Substitutions in a minibinder against the tape measure chaperone

The target was the tape measure chaperone: MLNLKDIAIDTKEVEVSFPGFDTFKVRIKYVSRAASKKLLEDSEVKEFKNGTLINIRRDEDKFSNLFSQHCITGWSGLTLDIVSHLILVDIGDRDPSAEVPYSSDNAAMLLKNSVAFNRFIDETVFDLETFRTK

The starting minibinder was: MSLREKVELYKKLSKNPFAGMLENMAKMVAEGEDGDDDEDDEEFENLLESFIDEQLEKVLAEQ

The predicted pose of the binder on its target:
């Protein structure tokens, strides 16, 4: 008899094309109930005075960064031209075909500042169907 | 005020781009409430509600 706990997985990463830019591939990770709980727990900031814990607060910026780091784990094909469609930028004399490398800072920046990128992540990382693949 | 109502209010008042993600987490709580008394579900709900309560307090204080 199959036991579901023996075959269940906690999380999964997949690579998806960003809508409208087939060459922009984003690596995303499923945000499960367990992951959500951990992100909230890890966003606590303990405050000390003379080595004594005096307060625990809920840090929105820490949550945002941890969420971004969890659900966006890499990308390829993000050119400055594509960035100019996601956020307002001044590329100056730079080559529009130059690629912006993945970093957690760049991912958090896009997630915070691009409505289109934010919507894409929000619509995909909570949806089990996105991750249901062979 | 229910957690769902708190998140909706927070989303309306806040400029936080992550409000939609918090809304999706609140939906996870609502789905778990149907016929389930799991302590882990209650802990998750309490964590999320505490998070939202704190952020709402800050936003409302700025009014």
């Amino acid at each position: 008899m199959l036991n579901l706990k023996d075959i269940a997985i906690d999380t999964k990463e997949v690579e998806v094309s960003f809508p409208g830019f087939d060459t922009f591939k984003v690596r995303i990770k499923y945000v499960s109930r367990a992951a959500s709980k951990k992100l909230l727990e890890d966003s606590e900031v303990k405050e000390f005075k003379n080595g004594t814990l005096i307060n625990i607060r809920r840090d929105e910026d820490k949550f945002s960064n941890l969420f971004s780091q969890h659900c966006i784990t890499g990308w390829s094909g993000l050119t400055l031209d594509i960035v100019s469609h996601l956020i307002l930028v001044d590329i100056g004399d730079r080559d529009p075909s130059a690629e912006v490398p993945y970093s957690s800072d760049n991912a958090a920046m896009l997630l915070k500042n691009s409505v289109a990128f934010n919507r894409f992540i929000d619509e995909t990382v909570f949806d089990l169907e996105t991750f249901r693949t062979k | 005020m229910s957690l769902r109502e708190k998140v909706e209010l927070y989303k309306k008042l806040s400029k936080n781009p992550f409000a939609g993600m918090l809304e999706n987490m609140a939906k996870m709580v609502a789905e778990g409430e149907d016929g389930d008394d799991d302590e882990d579900d209650e802990e998750f709900e309490n964590l999320l509600e505490s998070f939202i309560d704190e952020q709402l307090e800050k936003v409302l204080a700025e009014q």

All structures and binding outcomes here were predicted from models of the target and binder together, and none was measured.

1. The predicted effect of Lys58Ala on binding, judged against the starting design, was a reduction. Lys58, in the binder's third helix, had sat near the like-charged Arg57 of the target, whereas alanine made no lasting contact. Relieving that repulsion might have helped, but binder Ser50 lost its hydrogen bond to target Arg58 and binder Phe44 lost touch with target Arg33, which may have outweighed any benefit.

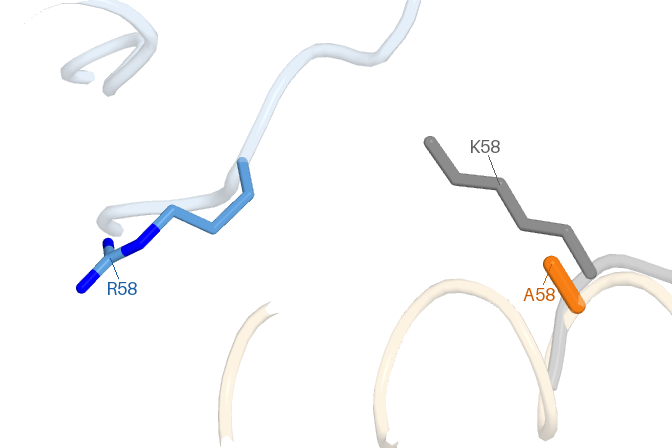
Lys58Ala beside target Arg58, with the old side chain in gray, the new one in orange and target residues in blue. These views use one predicted model apiece and draw its polar contacts as dashes; some don't hold up in repeat predictions, and the text doesn't count them.

2. Bearing the Phe18Tyr substitution, the binder was predicted to bind less strongly. Phe18, in the second helix, had nestled among the target's Ser64, Phe67, Leu111 and Lys112, and tyrosine retained all but Lys112. Burying a hydroxyl group without a partner is costly, and this largely greasy spot probably had none to offer.

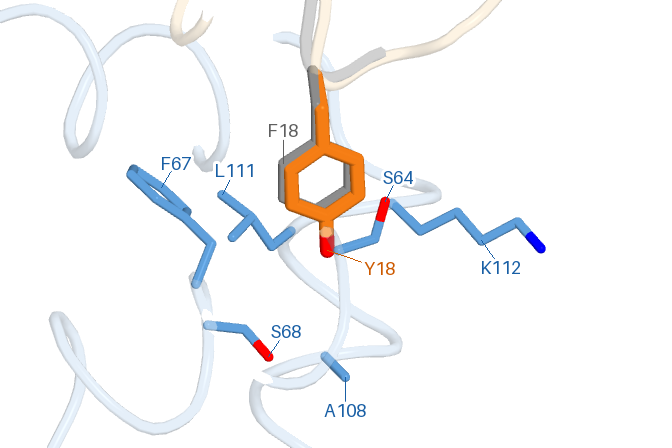
Phe18Tyr with target Ser64, Phe67, Leu111 and Lys112.

3. As far as predicted binding went, Glu54Arg was severely detrimental. Glu54, in the third helix, had lain against the target's Arg57 and Arg58 and hydrogen-bonded to the backbone of Arg58. Arginine touched only Arg57. Binder Gln55 gained a contact with target Glu60, but that was presumably little compensation for a lost hydrogen bond and a positive charge placed beside the target's arginines.

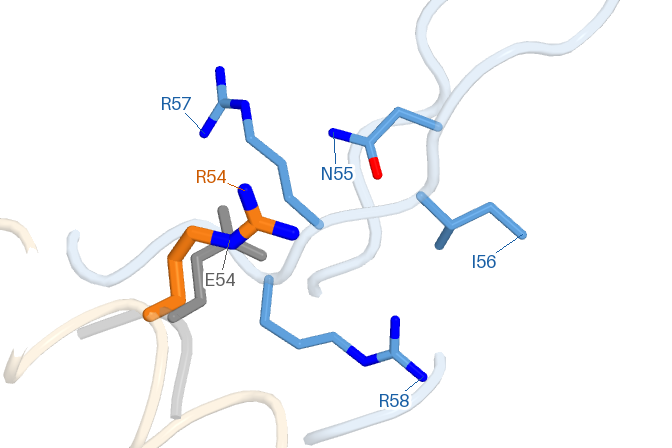
Glu54Arg with target Ile56, Arg57 and Arg58.

4. The computed effect of Leu48Met, set against the best design so far, was roughly neutral. At this third-helix position, both side chains touched the target's Leu40. Binder Met21 reached target Ile121, while binder Met25 traded target Phe67 for Leu40. Flexible, nonpolar methionine seemed an adequate stand-in for leucine, but the substitution was not carried forward.

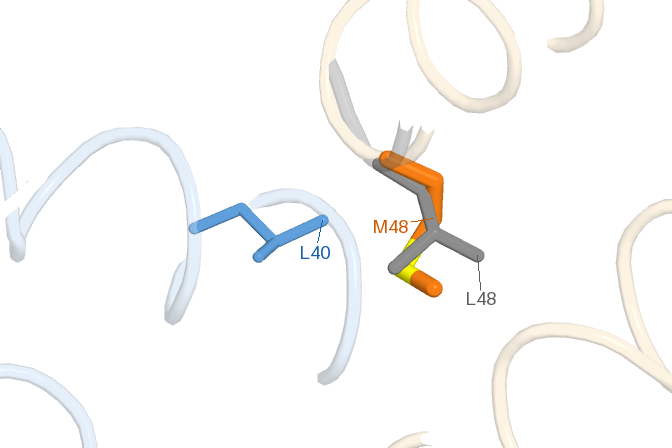
Leu48Met beside target Leu40.

5. With Leu47Ala, the binder was expected to hold the target less tightly. Leu47, also in the third helix, had stretched across Lys37, Leu40 and Glu41 on a target helix, and alanine reached only Leu40. Even charged residues offer nonpolar surface along their carbon stems, and a methyl group was probably too short to cover it.

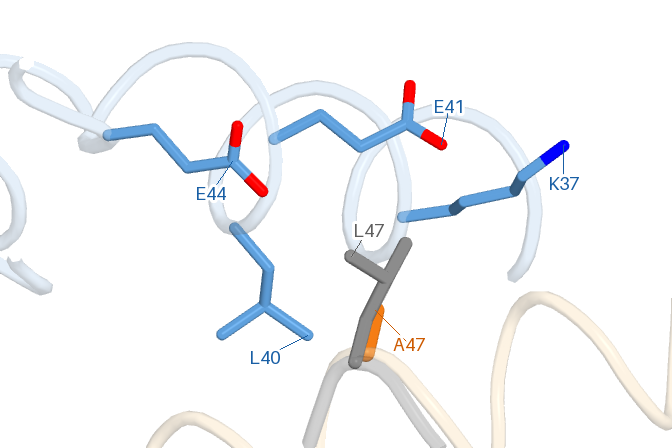
Leu47Ala with target Lys37, Leu40 and Glu41.

6. For modeled binding, Phe44Gln was highly detrimental. The ring of Phe44, a turn earlier in the same binder helix, had rested against the target's Arg33, Ser36, Lys37 and Leu40. Glutamine hydrogen-bonded to the side chain and backbone of Arg33 and still touched Lys37, but gave up Ser36 and Leu40. The new polar bonds apparently could not replace a broad hydrophobic face.

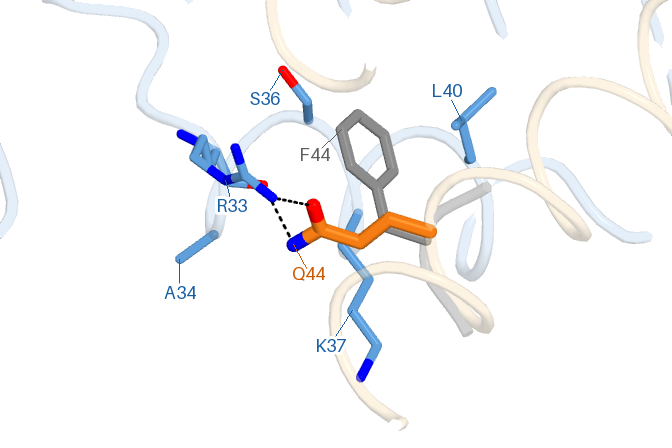
Phe44Gln with target Arg33, Ser36, Lys37 and Leu40.

7. The predicted effect of Leu48Phe, relative to the best design so far, was weaker binding. The ring met target Leu40, as leucine had. The binder's Met21 and Met25 changed partners just as they had with methionine here, but binder Asn16 also stopped leaning on target Glu60. A rigid ring may have been harder to accommodate than a flexible chain.

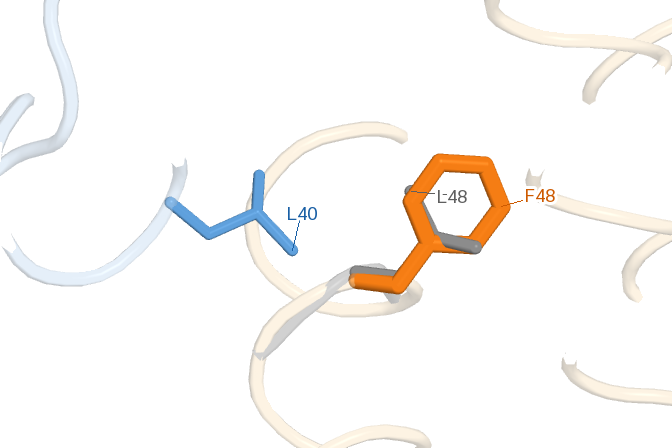
Leu48Phe beside target Leu40.

8. Carrying Asn24Thr, the binder was predicted to bind more weakly. Threonine, in the second helix, preserved both asparagine's hydrogen bond to target Asp122 and its contact with target Phe126, so the local contacts did not explain the result. Among several shifts farther away, binder Pro17 lost its backbone hydrogen bond to target Asn118, suggesting that the helix sat a little differently.

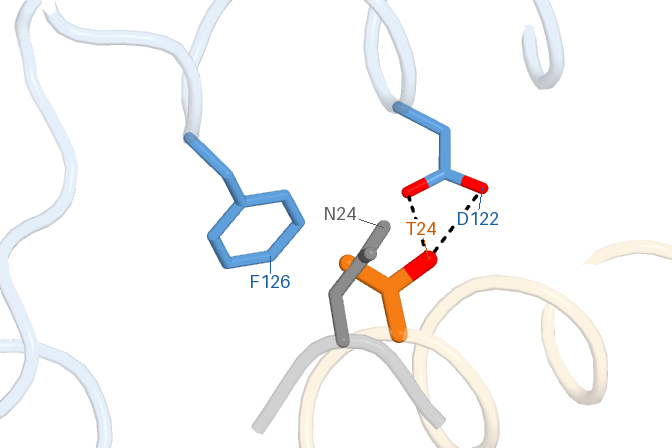
Asn24Thr with target Asp122 and Phe126.

9. As far as computed binding went, Met28Gln was beneficial. Met28, in the second helix, had touched the target's Ser32, Arg33 and Phe126, with a hydrogen bond from its own backbone to Arg33. Glutamine let go of Ser32, kept the rest, and added hydrogen bonds to target Ser36 and the backbone of target Val31. Binder Met25 also reached target Leu40. An amide of about methionine's length seemed well suited to these polar partners, and this mutant became the best design so far.

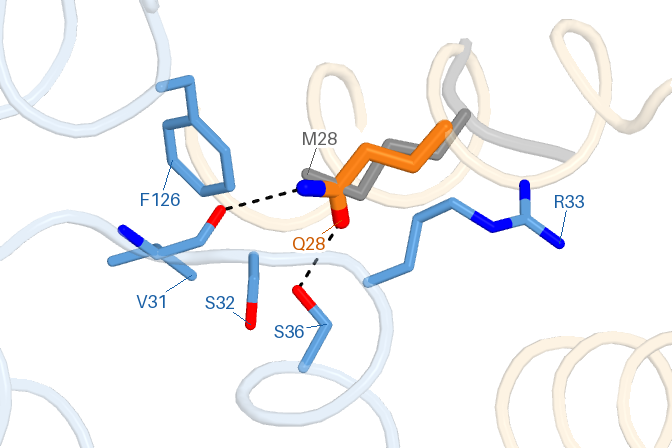
Met28Gln with target Val31, Ser32, Arg33, Ser36 and Phe126.

10. The effect of Asn24Lys, judged against that new design, was a predicted drop in binding. Lysine still touched target Phe126, but it lost the hydrogen bond to target Asp122 and formed no salt bridge in its place. Threonine had kept that bond and also fared worse, so a likelier common cause lay elsewhere: in both mutants, binder Pro17 lost its bond to target Asn118 and binder Asn16 eased away from target Glu60.

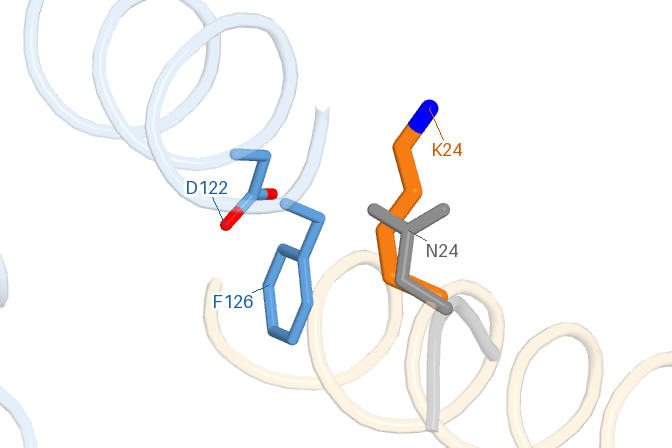
Asn24Lys with target Asp122 and Phe126.

11. Bearing Leu48Ile, the binder was expected to bind less strongly. Isoleucine maintained the contact with target Leu40. Binder Phe51 and Gln55 now touched target Glu60, while binder Lys58 came close to the like charge of target Arg57. These changes gave no clear explanation, although a side chain that branches next to the backbone may have suited the helix less well than leucine or methionine.

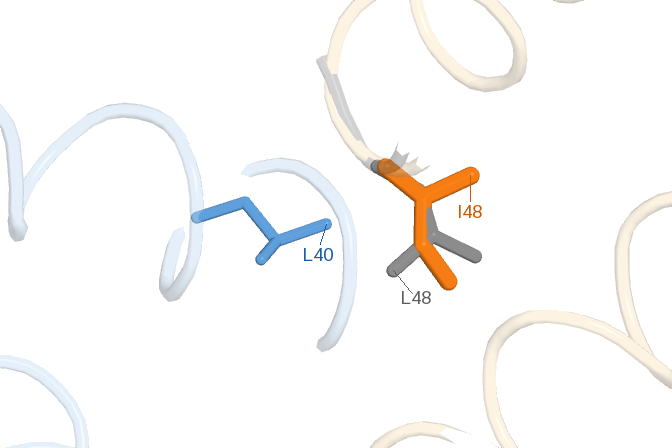
Leu48Ile beside target Leu40.

12. In terms of predicted binding, Phe51Ile was very harmful. Phe51, in the third helix, had bridged the target's Leu40, Arg58 and Phe63, and isoleucine fell short of Phe63. The binder's Tyr10 and Asn16 also lost their hydrogen bonds to target Glu60, though binder Gln55 gained one. The aromatic ring probably both filled this site and steadied the polar contacts around it.

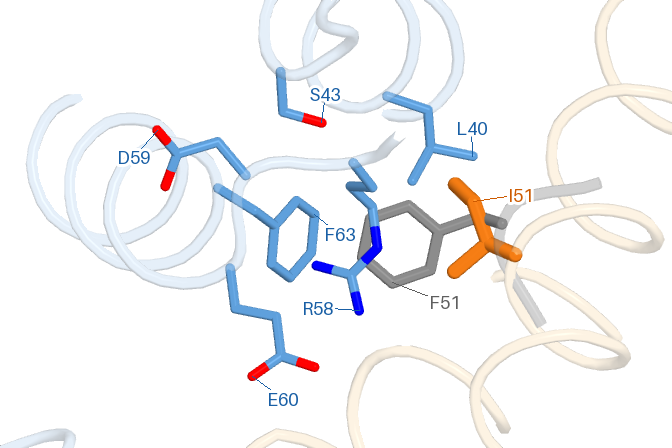
Phe51Ile with target Leu40, Arg58, Glu60 and Phe63.

13. The computed effect of Met25Leu, against the best design so far, was a large reduction in binding. From the second helix, Met25 had reached the target's Ser36, Leu40, Phe63, Phe67 and Phe126. Leucine held on to only Phe63 and Phe126, and binder Pro17 again lost its bond to target Asn118. Since both side chains are hydrophobic, shape was the likely difference, with unbranched methionine extending where leucine could not.

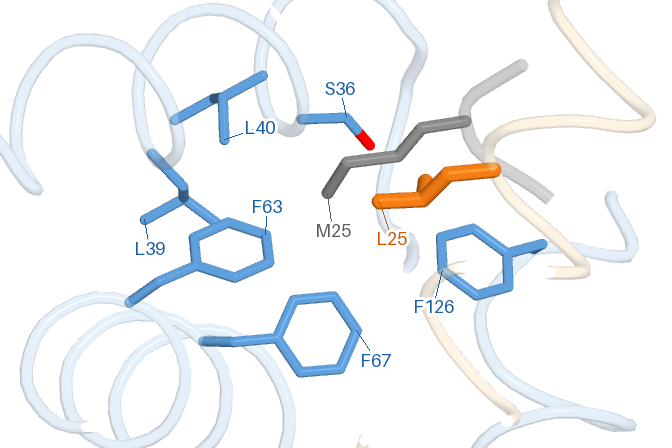
Met25Leu with target Ser36, Leu40, Phe63, Phe67 and Phe126.

14. Given Glu54Arg, this time alongside Gln28, the binder was predicted to bind far less strongly. Arginine merely grazed target Arg58, giving up glutamate's hydrogen bond to that residue's backbone and its contact with target Arg57. Binder Met25 and Phe44 also lost target Leu40 and Arg33, respectively. A similar result in both backgrounds supported the inference that this basic patch disfavored another positive charge.

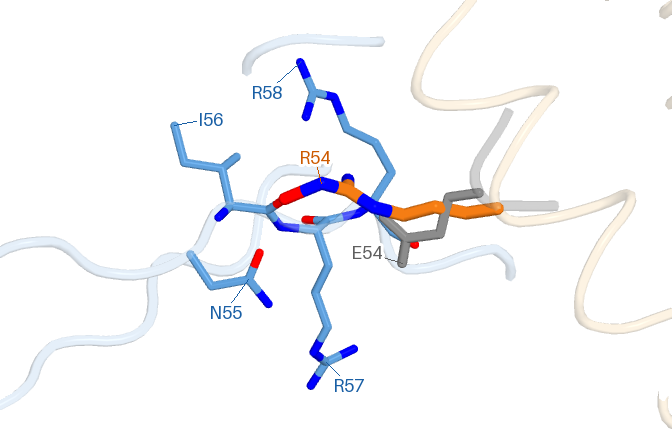
Glu54Arg, in the Gln28 design, with target Arg57 and Arg58.

15. As far as modeled binding went, Tyr10Leu was detrimental. Tyr10 had reached from the first helix to hydrogen-bond with target Glu60, whereas leucine made no stable contact. Asn16, in the binder's following loop, lost its hold on Glu60 too. Binder Lys58 formed a salt bridge with that glutamate, but this apparently did not make up for the departed hydrogen bond donors.

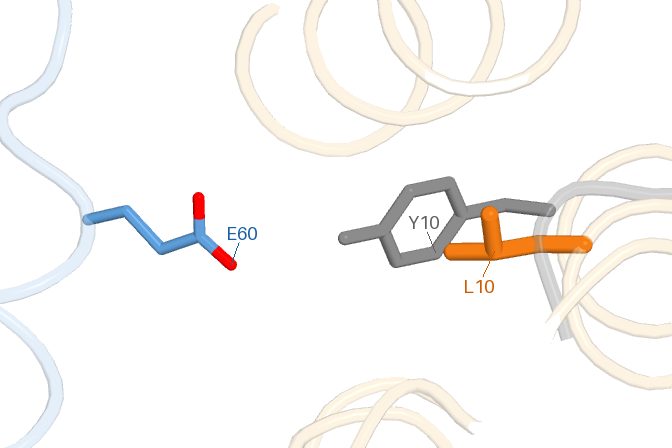
Tyr10Leu beside target Glu60.

16. The predicted effect of Pro17Leu, compared with the best design so far, was a loss of affinity. Pro17, at the start of the second helix, had touched target Lys112. Leucine instead lay along the target's Asn113, Ser114, Val115 and Asn118, keeping the backbone hydrogen bond to Asn118. However, binder Phe18 lost target Phe67, and binder Asn24 lost its bond to target Asp122. Proline's rigidity may have mattered more than leucine's wider reach.

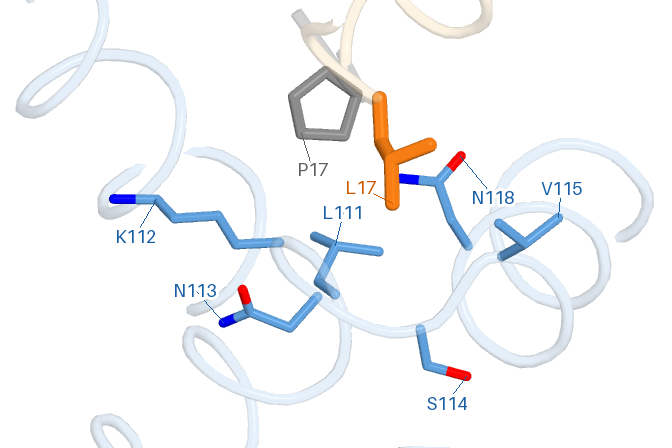
Pro17Leu with target Lys112, Asn113, Ser114, Val115 and Asn118.

17. Bearing Phe18Met, the binder was expected to bind with about unchanged strength. Methionine kept the target's Ser64 and Phe67, released Leu111 and Lys112, and found Phe63, while binder Glu54 gained a salt bridge with target Arg58. Taken with the tyrosine mutant, this suggested that nonpolar character mattered more here than a ring or the Lys112 contact. The substitution was not kept.

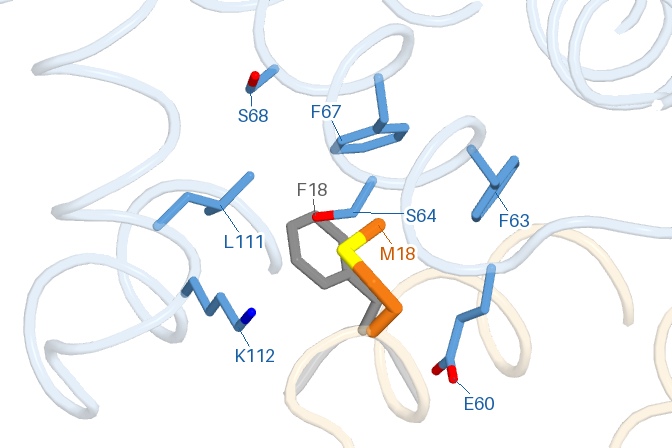
Phe18Met with target Phe63, Ser64, Phe67, Leu111 and Lys112.

18. For predicted binding, Met21Ala was beneficial. Met21, in the second helix, had touched the target's Phe67, Asp122 and Phe126, and alanine kept the phenylalanines while leaving the aspartate. Binder Asn24 lost its hydrogen bond to Asp122, but binder Phe51 reached target Asp59 and binder Glu54 formed a salt bridge with target Arg58. Removing bulk may have let the binder settle more comfortably. This mutant, which retained Gln28, became the best design so far.

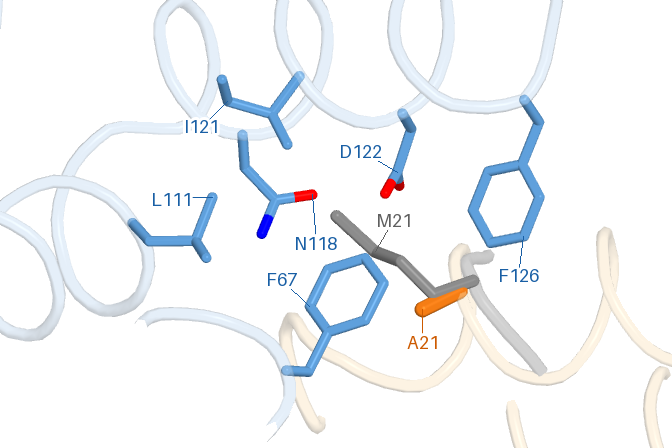
Met21Ala with target Phe67, Asp122 and Phe126.

19. The computed effect of Leu48Phe, judged against the design with Ala21 and Gln28, was a reduction in binding. The ring again touched only target Leu40. Binder Asn24 gained a hydrogen bond to the backbone of target Asp122, but binder Met25 lost target Leu40, binder Phe51 lost target Asp59, and the salt bridge from binder Glu54 disappeared. As before, the ring seemed to unsettle other contacts without finding a new partner.

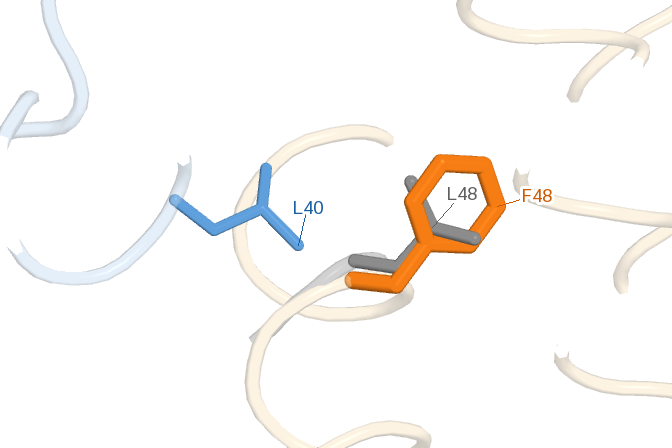
Leu48Phe, in the Ala21/Gln28 design, beside target Leu40.

The best design overall carried Met21Ala/Met28Gln, had a confidently modeled interface, and was predicted to bind better than the starting design: MSLREKVELYKKLSKNPFAGALENMAKQVAEGEDGDDDEDDEEFENLLESFIDEQLEKVLAEQ

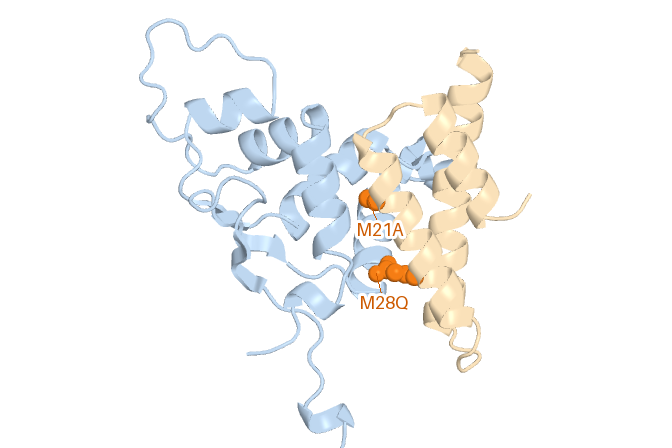
The final complex, with the target in pale blue, the binder in pale orange and the side chains of Ala21 and Gln28 as orange spheres.

So what did this target want? The predictions favored a well-fitted hydrophobic core over the target's Leu40, Phe63, Phe67 and Phe126. On the binder, that meant aromatic rings at 44 and 51, a long, unbranched methionine at 25, and the reach of leucine at 47. Leucine or methionine served at 48, and phenylalanine or methionine at 18, while small alanine was preferred to methionine at 21.

Around that core, the predictions favored polar side chains with matching partners: binder Tyr10 for target Glu60, binder Gln28 for target Ser36 and the Val31 backbone, and binder Glu54 for the target's Arg57 and Arg58. The binder's Pro17, Asn24 and Lys58 also did better than the replacements tried, for less certain reasons.

The models argued against a positive charge at binder position 54, added polarity at 18 or 44, shorter side chains at 25, 47 or 51, and phenylalanine or isoleucine at 48. New hydrogen bonds were favored at position 28, where they left most of the packing intact, and disfavored at 44, where they came at its expense.